# Side-chain changes in a minibinder against a ribonuclease P protein

The target was the ribonuclease P protein component from Fusobacteriales.

Target sequence: MNTLKKNGEFQNIYNLGNKYFGNYSLIFFNKNKLEYSRFGFIASKKVGKAFCRNRIKRLFREYIRLNINKINDNYDIIIVAKKKFGENIEDLKYKDIEKDLNRVFKNSKII

Starting binder: FEEEIKALSPAMQVALQFLMGVFGNPEMKKEISALAEEDDDVDMYFENQDTGEIVEFGADSPEMKALRALMRRFVAQ

Modelled complex:
Amino acid sequence: MNTLKKNGEFQNIYNLGNKYFGNYSLIFFNKNKLEYSRFGFIASKKVGKAFCRNRIKRLFREYIRLNINKINDNYDIIIVAKKKFGENIEDLKYKDIEKDLNRVFKNSKII
Amino acid sequence: FEEEIKALSPAMQVALQFLMGVFGNPEMKKEISALAEEDDDVDMYFENQDTGEIVEFGADSPEMKALRALMRRFVAQ
């Protein structure tokens, strides 16, 4: 990807000004000027061990895969895992994450 | 600093942009300081919805260490 020469793309990511807090995650987002959405995921070692962080990543990816068709505009979205996610990882199922992220994305007007 | 960014691989440039969007923005940095900081070891991945391309950087990877070093310099300015 050689898009850093496109000033608007660089500026758009740098100016992520919108945020919303869920129970297990926090998102930062802004509409972009691209013809597609971009998703980032961040998980600190403070959230848990590598196995835990990998499971969290897979749950977020599954959510995006199953819900991408509901996103009506093109966004840059960063999803940050909260410590509570790691603390509850053994009890959480995809449906729990889906419920939380649906609320976050709907209230953010992304879906 | 723009010249250093251009020398990075395209995947690393995208990763740096996301990190700076969060940790390089003072307002956003305040919101996530209890969750993650720019000097934390973090896992990171990106997905491009046009191509389906996925790029991952593990918390202990050389790439992530290089990105954190650049981000620290940028934030310190």

All structures and binding effects described here were computed predictions, with none measured in a lab.

## Strand 1 and the helical face

According to the prediction, the Y45R mutant bound about as well as the starting design, which remained the current lead. On binder strand 1, Y45 had paired its backbone with target F41 and rested against target F41, K57 and R61. Arginine kept the pairing but put a positive charge near R61. The binder also shifted, trading some helix contacts for others, so gains and losses may have cancelled.

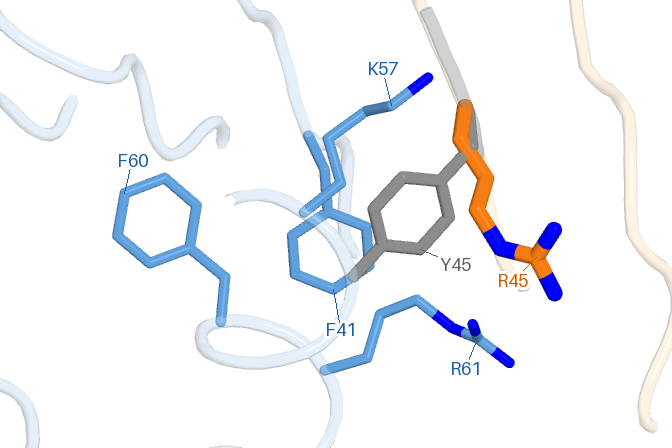
Y45R beside target F41, K57 and R61, with the old side chain in gray, the new one in orange and target residues in blue. The close-ups each come from a single predicted structure, whose polar contacts are dashed; the text follows the consensus of the predictions, so the two can differ.

Once I32M was made, the binder was predicted to grip more tightly, and this mutant became the current lead. The helix 3 side chain kept target F28 and exchanged target L26 for V80, while binder E27 gained a salt bridge to target K19. Unbranched, flexible methionine may have fitted this hydrophobic patch more easily than β-branched isoleucine.

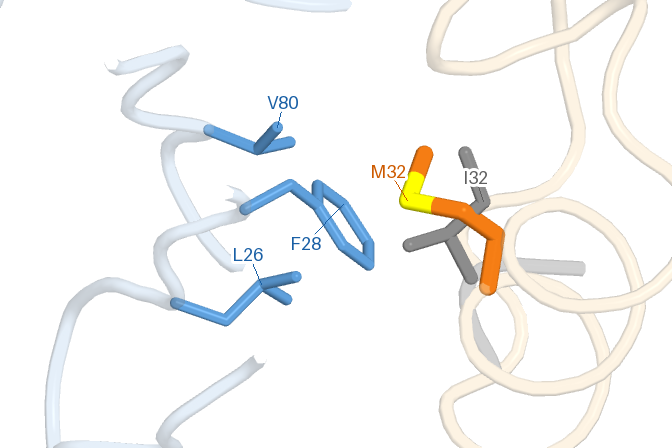
I32M with target L26, F28 and V80.

The E31P/F46S mutant looked like a far worse binder than the current lead in the model. On helix 3, E31 had touched target K19, F21 and F28, forming a salt bridge with the lysine, while F46 on strand 1 lay against target G40. No reliable complex emerged. Proline could have distorted the helix and serine could have left a gap, but their effects were not separated.

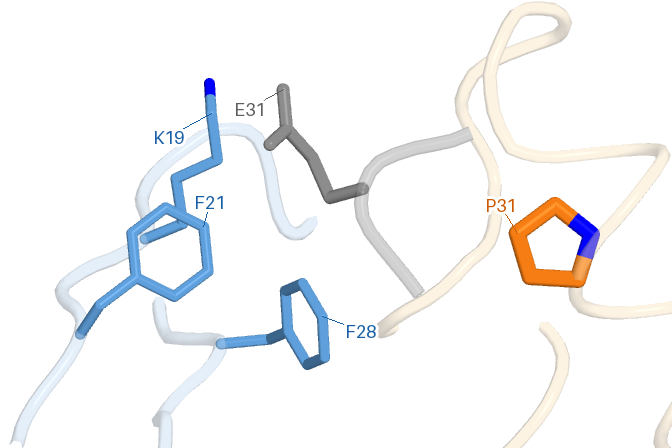
E31P laid onto the earlier design's pose, near target K19, F21 and F28.

Under Q17V/N25F, predicted binding was far worse, and the binder could not be placed with confidence. Q17 on helix 2 had contacted target I13 and hydrogen-bonded to target R38, whereas loop residue N25 only grazed target Y14, N15 and L16. Valine's side chain cannot make that hydrogen bond, though the bulky ring added to the loop may also have contributed.

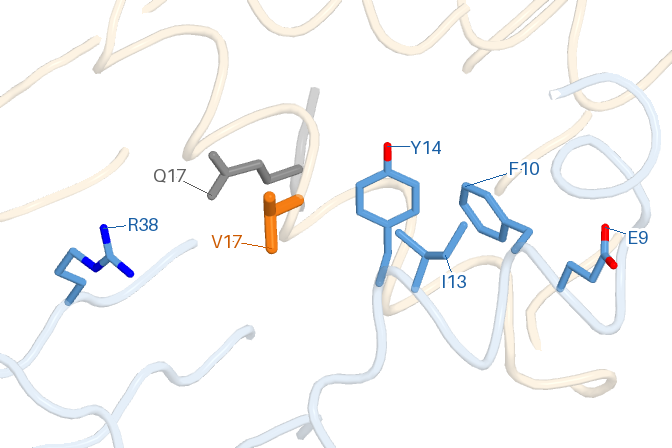
Q17V with target F10, I13, Y14 and R38.

Q17P was evaluated next, and the result was a far looser predicted binder with no dependable placement. Like valine, proline removed the amide that had bonded to target R38. It also lacks the backbone NH needed in the middle of a helix, so damage to helix 2 was as plausible a cause as the missing contact.

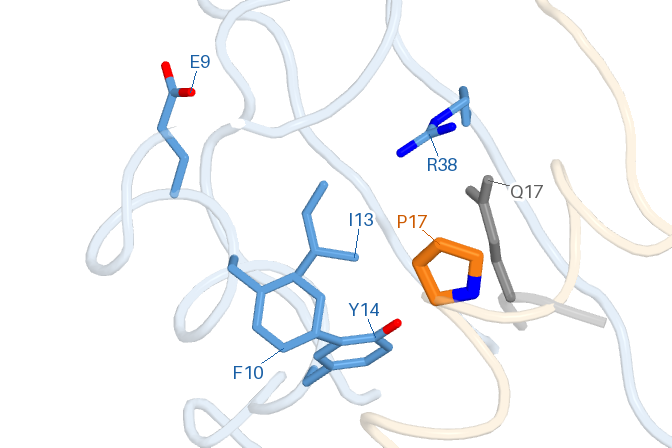
Q17P with target F10, I13, Y14 and R38.

The model said L35I/D39E left the interface about as strong as before, so neither change was kept. At the end of helix 3, residue 35 held on to target L26, swapped target F21 for V80 and gained a backbone hydrogen bond to target S44. In the binder's loop, D39 had engaged target S44 and K46, but E39 found no steady partner. New salt bridges from binder E37 and E47 to target K46 and R61, respectively, may have offset such losses.

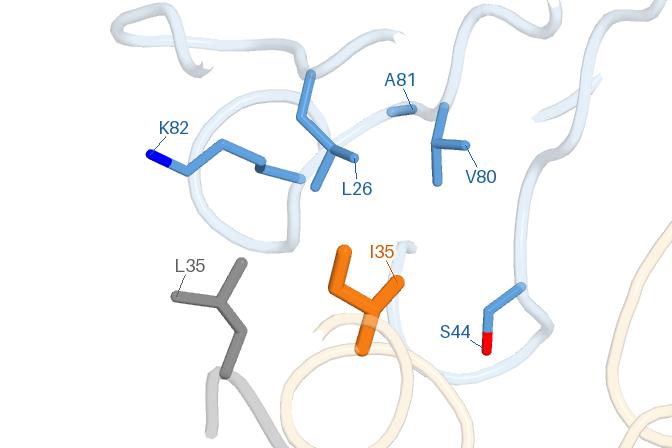
L35I near target L26, S44 and V80, with the old binder laid onto the new pose.

By the prediction, the Y45T mutant bound far better than the current lead and replaced it. Threonine preserved the backbone pairing and packing with target F41, gave up the ring's packing against target K57 and R61, and hydrogen-bonded to K57. The binder shifted, bringing its G21, V22 and F23 against target N30, D76 and F28, respectively. A small, strand-favoring polar residue seemed to suit this basic spot better than either tyrosine or arginine. Y45R had gained those same helix contacts without improving, so they were unlikely to be the whole explanation.

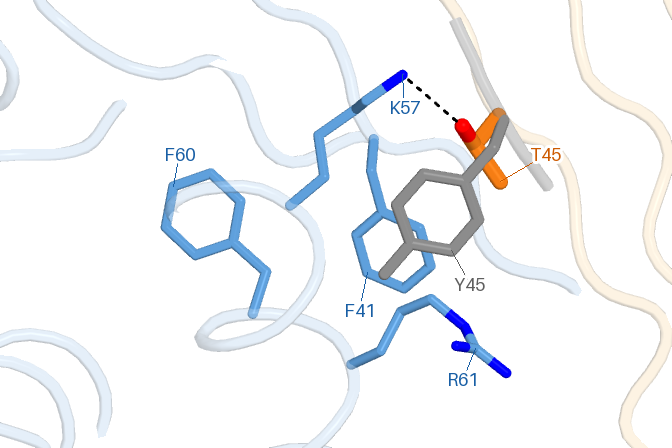
Y45T with target F41, K57 and R61.

## Around target R38 and I78

With F18M in place, the binder was expected to hold the target more loosely than the current lead did. F18 on helix 2 had covered target R38, F39, G40, D76 and I78, and methionine no longer reached G40 or I78. A broad, flat ring probably covered this stretch of sheet better than a slender chain.

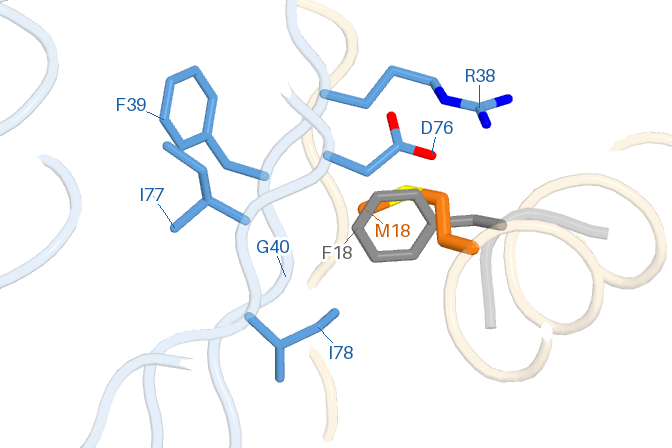
F18M with target R38, F39, G40, D76 and I78.

The G21Q/F46Y mutant looked like a better binder in the prediction, and both changes were carried forward. On helix 2, G21 had offered only a backbone hydrogen bond to target N30, whereas glutamine leaned on target I78. On strand 1, the ring at position 46 moved from target G40 to R38. The binder repositioned, with its V14 also meeting target R38 and its Q17 bonding to target D76. Replacing glycine may have steadied the helix, but neither change was tested alone.

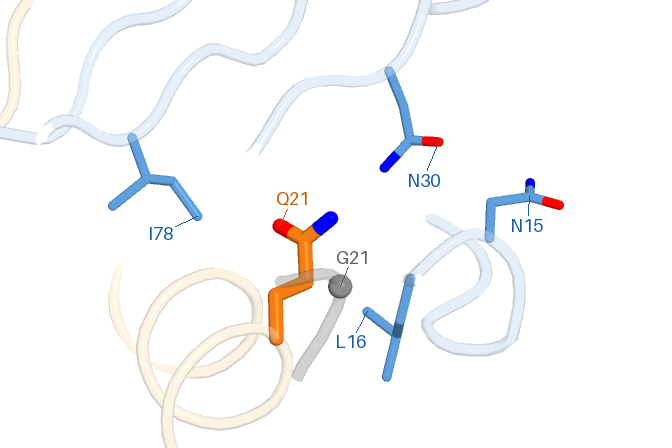
G21Q near target N30 and I78, with the old binder laid onto the new pose.

## The rim near target K45 and E9

Under D60E, computed binding was worse than for the current lead. This binder loop residue formed a salt bridge with target K45 both before and after, so the contacts did not explain the drop. Keeping the charge was evidently not enough.

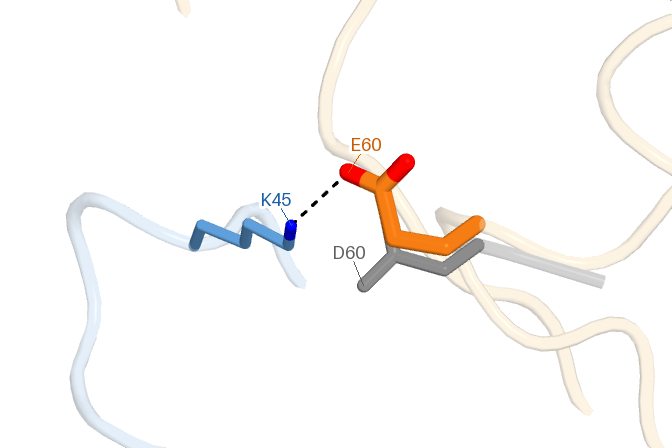
D60E with target K45.

When A59W was evaluated, the result was a far looser predicted binder that lacked a trustworthy docked position. In the same binder loop, A59 had sat directly against target K45. There may have been no room for an indole ring where a methyl group had fitted.

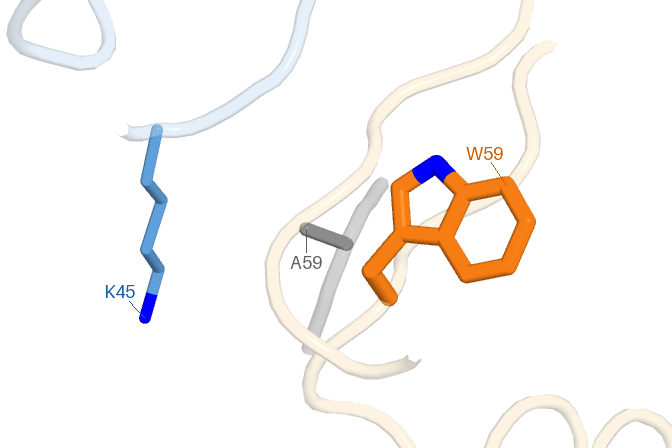
A59W with target K45.

The model said P10A greatly weakened the interface. P10, early in helix 2, had only brushed target E9, and alanine made no lasting contact. Elsewhere, binder D43 stopped packing against target K57. These small differences hardly explained so large a drop, although proline might have helped set the geometry at the start of the helix.

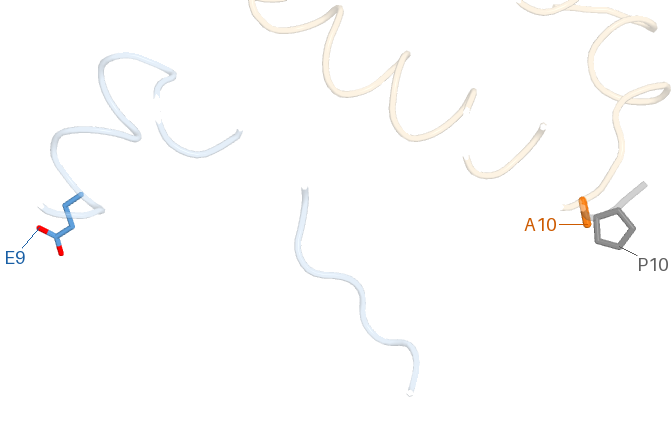
P10A with target E9.

## The target's sheet and the loop after helix 3

According to the prediction, the F18R/E37V mutant bound far worse than the current lead, and no convincing complex formed. Binder F18 had occupied the patch spanning target R38, G40 and I78, while loop residue E37 had touched target K82 and K83 and bonded to the K83 backbone. Exchanging a ring for a positive charge beside target R38 was a plausible problem, consistent with the cost of F18M, but this pair did not isolate it.

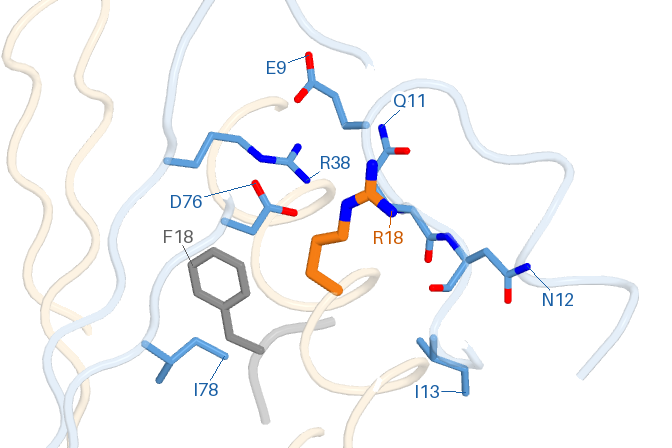
F18R laid onto the earlier design's pose, near target I13, R38, D76 and I78.

Once V22L/D43E was made, the modelled grip became far looser. On helix 2, leucine kept target F28 and I78 but touched I42 in place of V80. On strand 1, glutamate retained the backbone pairing with target A43 and salt bridges to target R53 and K57, although it no longer packed against K57. Binder D41 also lost its salt bridge to target K45. Each change added a methylene, and either could have strained a close fit.

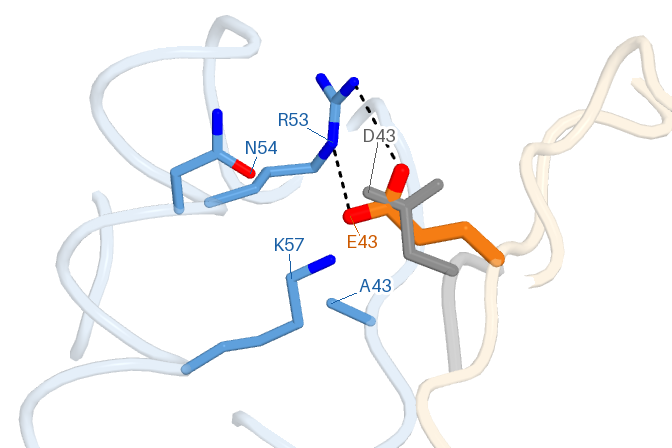
D43E with target A43, R53 and K57.

The V22K/E31V mutant looked like a far worse binder in the model. Lysine left target F28 and V80, stayed on I78, and formed a hydrogen bond to target N30 and a salt bridge to target D76. Binder residue 31 moved from target F21 to L26 and F28. As the binder shifted, its V14 lost target R38 and its F18 lost target G40. The new polar contacts apparently could not repay the disturbed packing, whichever change caused it.

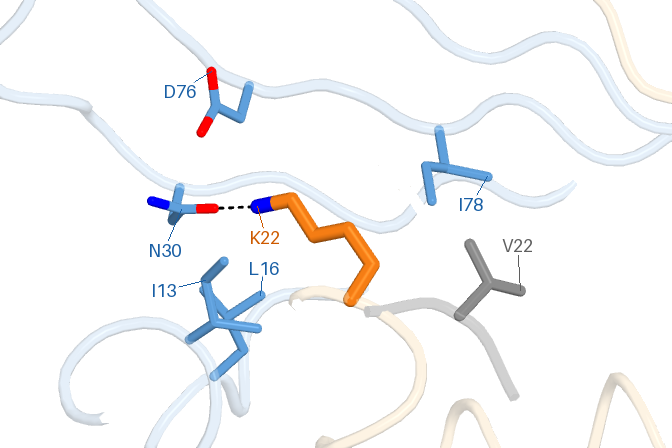
V22K near target N30, D76 and I78, with the old binder laid onto the new pose.

Under A36G/E37V, predicted binding was better, making this mutant the current lead. In the binder's loop, A36 had lacked a stable partner, whereas glycine made a backbone hydrogen bond to target S44. Residue 37 left target K82 and K83 for hydrophobic V80, and binder M32 gained target F21 and L26. Glycine's flexibility may have let the loop settle with valine against the sheet. Credit belonged to the pair, though the result showed that E37V could be accommodated.

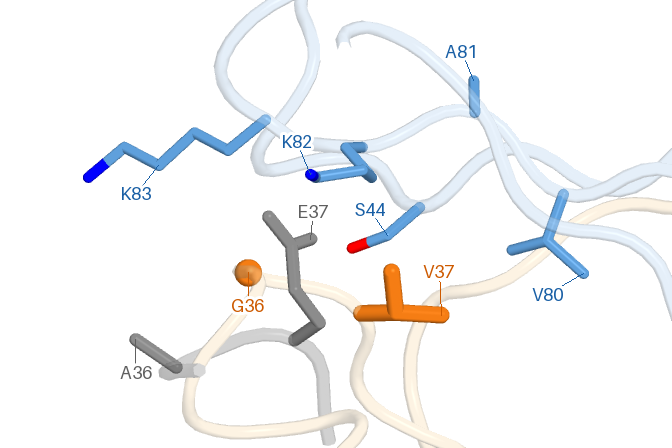
A36G and E37V with target S44, V80, K82 and K83.

## The paired strand and neighboring helix 3

V42L/Q49E was evaluated next and gave a far looser predicted binder than the current lead. On strand 1, V42 had contacted target I42, A43 and S44, and leucine lost A43. Its binder neighbors D41 and D43 each lost a hydrogen bond as well. Loop residue 49 kept its backbone pairing with target S37 and its packing on target S37, F39 and I68, even adding a bond to the S37 backbone. Either a poorer fit at 42 or a charge beside hydrophobic residues at 49 could have been responsible.

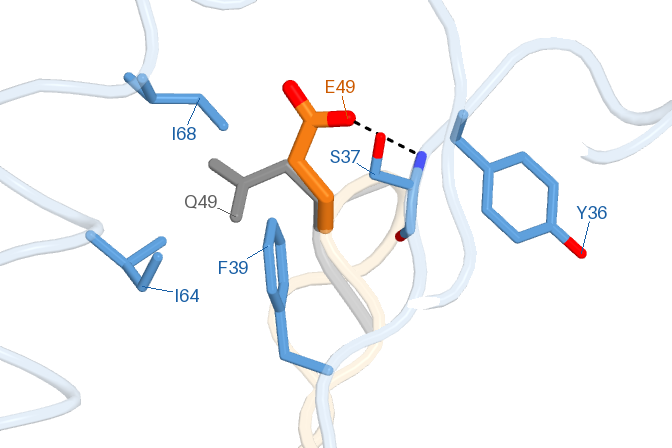
Q49E with target S37, F39 and I68.

The model said D43K sharply weakened the interface. Binder D43 had paired with the backbone of target A43 and formed salt bridges to target R53 and K57. Lysine lost these, bonded to target N54 instead and placed its positive charge against K57. Repulsion in this basic patch probably helped unseat that end of the strand.

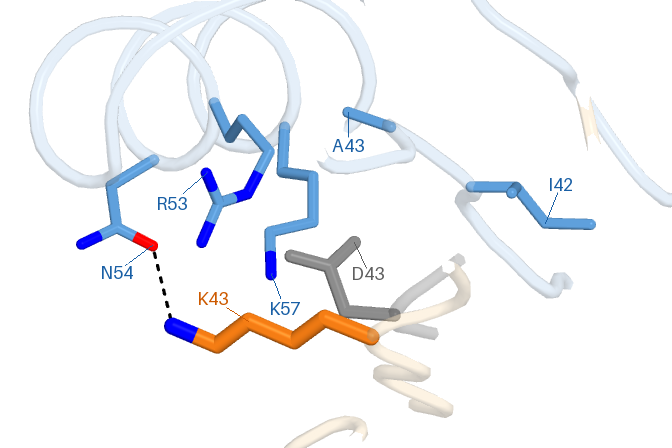
D43K with target A43, R53, N54 and K57.

As predicted by the model, the M32L/E38D mutant bound about the same as the current lead and was not adopted. On helix 3, M32 had spanned target F21, L26 and F28, while leucine reached only L26. Loop residue 38 stayed against target K46 and added a salt bridge to it, and binder V22 regained target V80. The gains may have balanced the lost packing, or neither change mattered much.

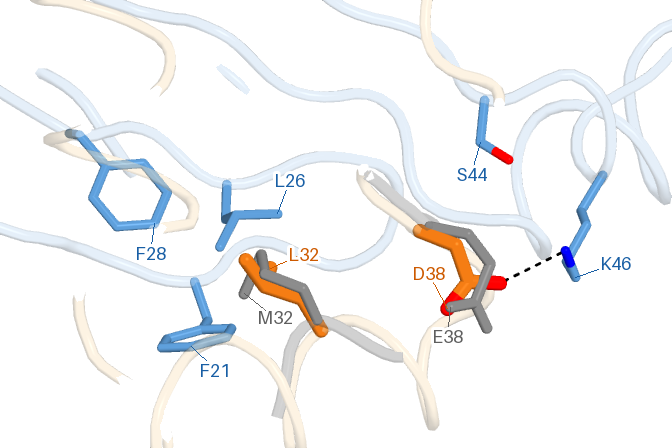
M32L and E38D with target F21, L26, F28 and K46.

## What the target wants from a binder

The best design carried G21Q/I32M/A36G/E37V/Y45T/F46Y. It was predicted to bind far better than the start, with a confidently modelled interface.

Best sequence: FEEEIKALSPAMQVALQFLMQVFGNPEMKKEMSALGVEDDDVDMTYENQDTGEIVEFGADSPEMKALRALMRRFVAQ

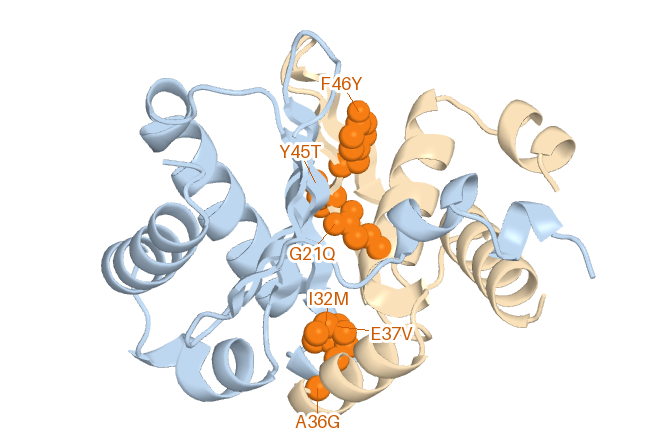
The whole final complex, with the target in pale blue, the binder in pale orange and side chains that differ from the start as orange spheres.

The predictions favored a binder strand and flanking loops paired along target S37 to K45, through the backbones of binder residues 41, 43, 45, 47 and 49. Facing target R53 and K57, they preferred aspartate at 43 and a small, polar threonine at 45, the only change to give a large gain. Binder V42 and Q49 were best retained, although they were only changed together.

Against the target's sheet, the predictions favored an aromatic ring at binder position 18, a compact valine at 22 and methionine over isoleucine at 32. Glutamine at 21 with tyrosine at 46 helped as a pair, as did glycine at 36 with valine at 37. At the rim, the model preferred the binder's original P10, small A59 and short, acidic D60.

The changes to avoid, on these predictions, were proline within a helix, a positive charge at 43, loss of the ring at 18 and bulk at 59. Positive charges at 18 and 22 were also suspect, though each was tried only with a second change. Even lengthening a side chain by one carbon often came with weaker predicted binding, so size appeared to matter alongside charge and hydrophobicity.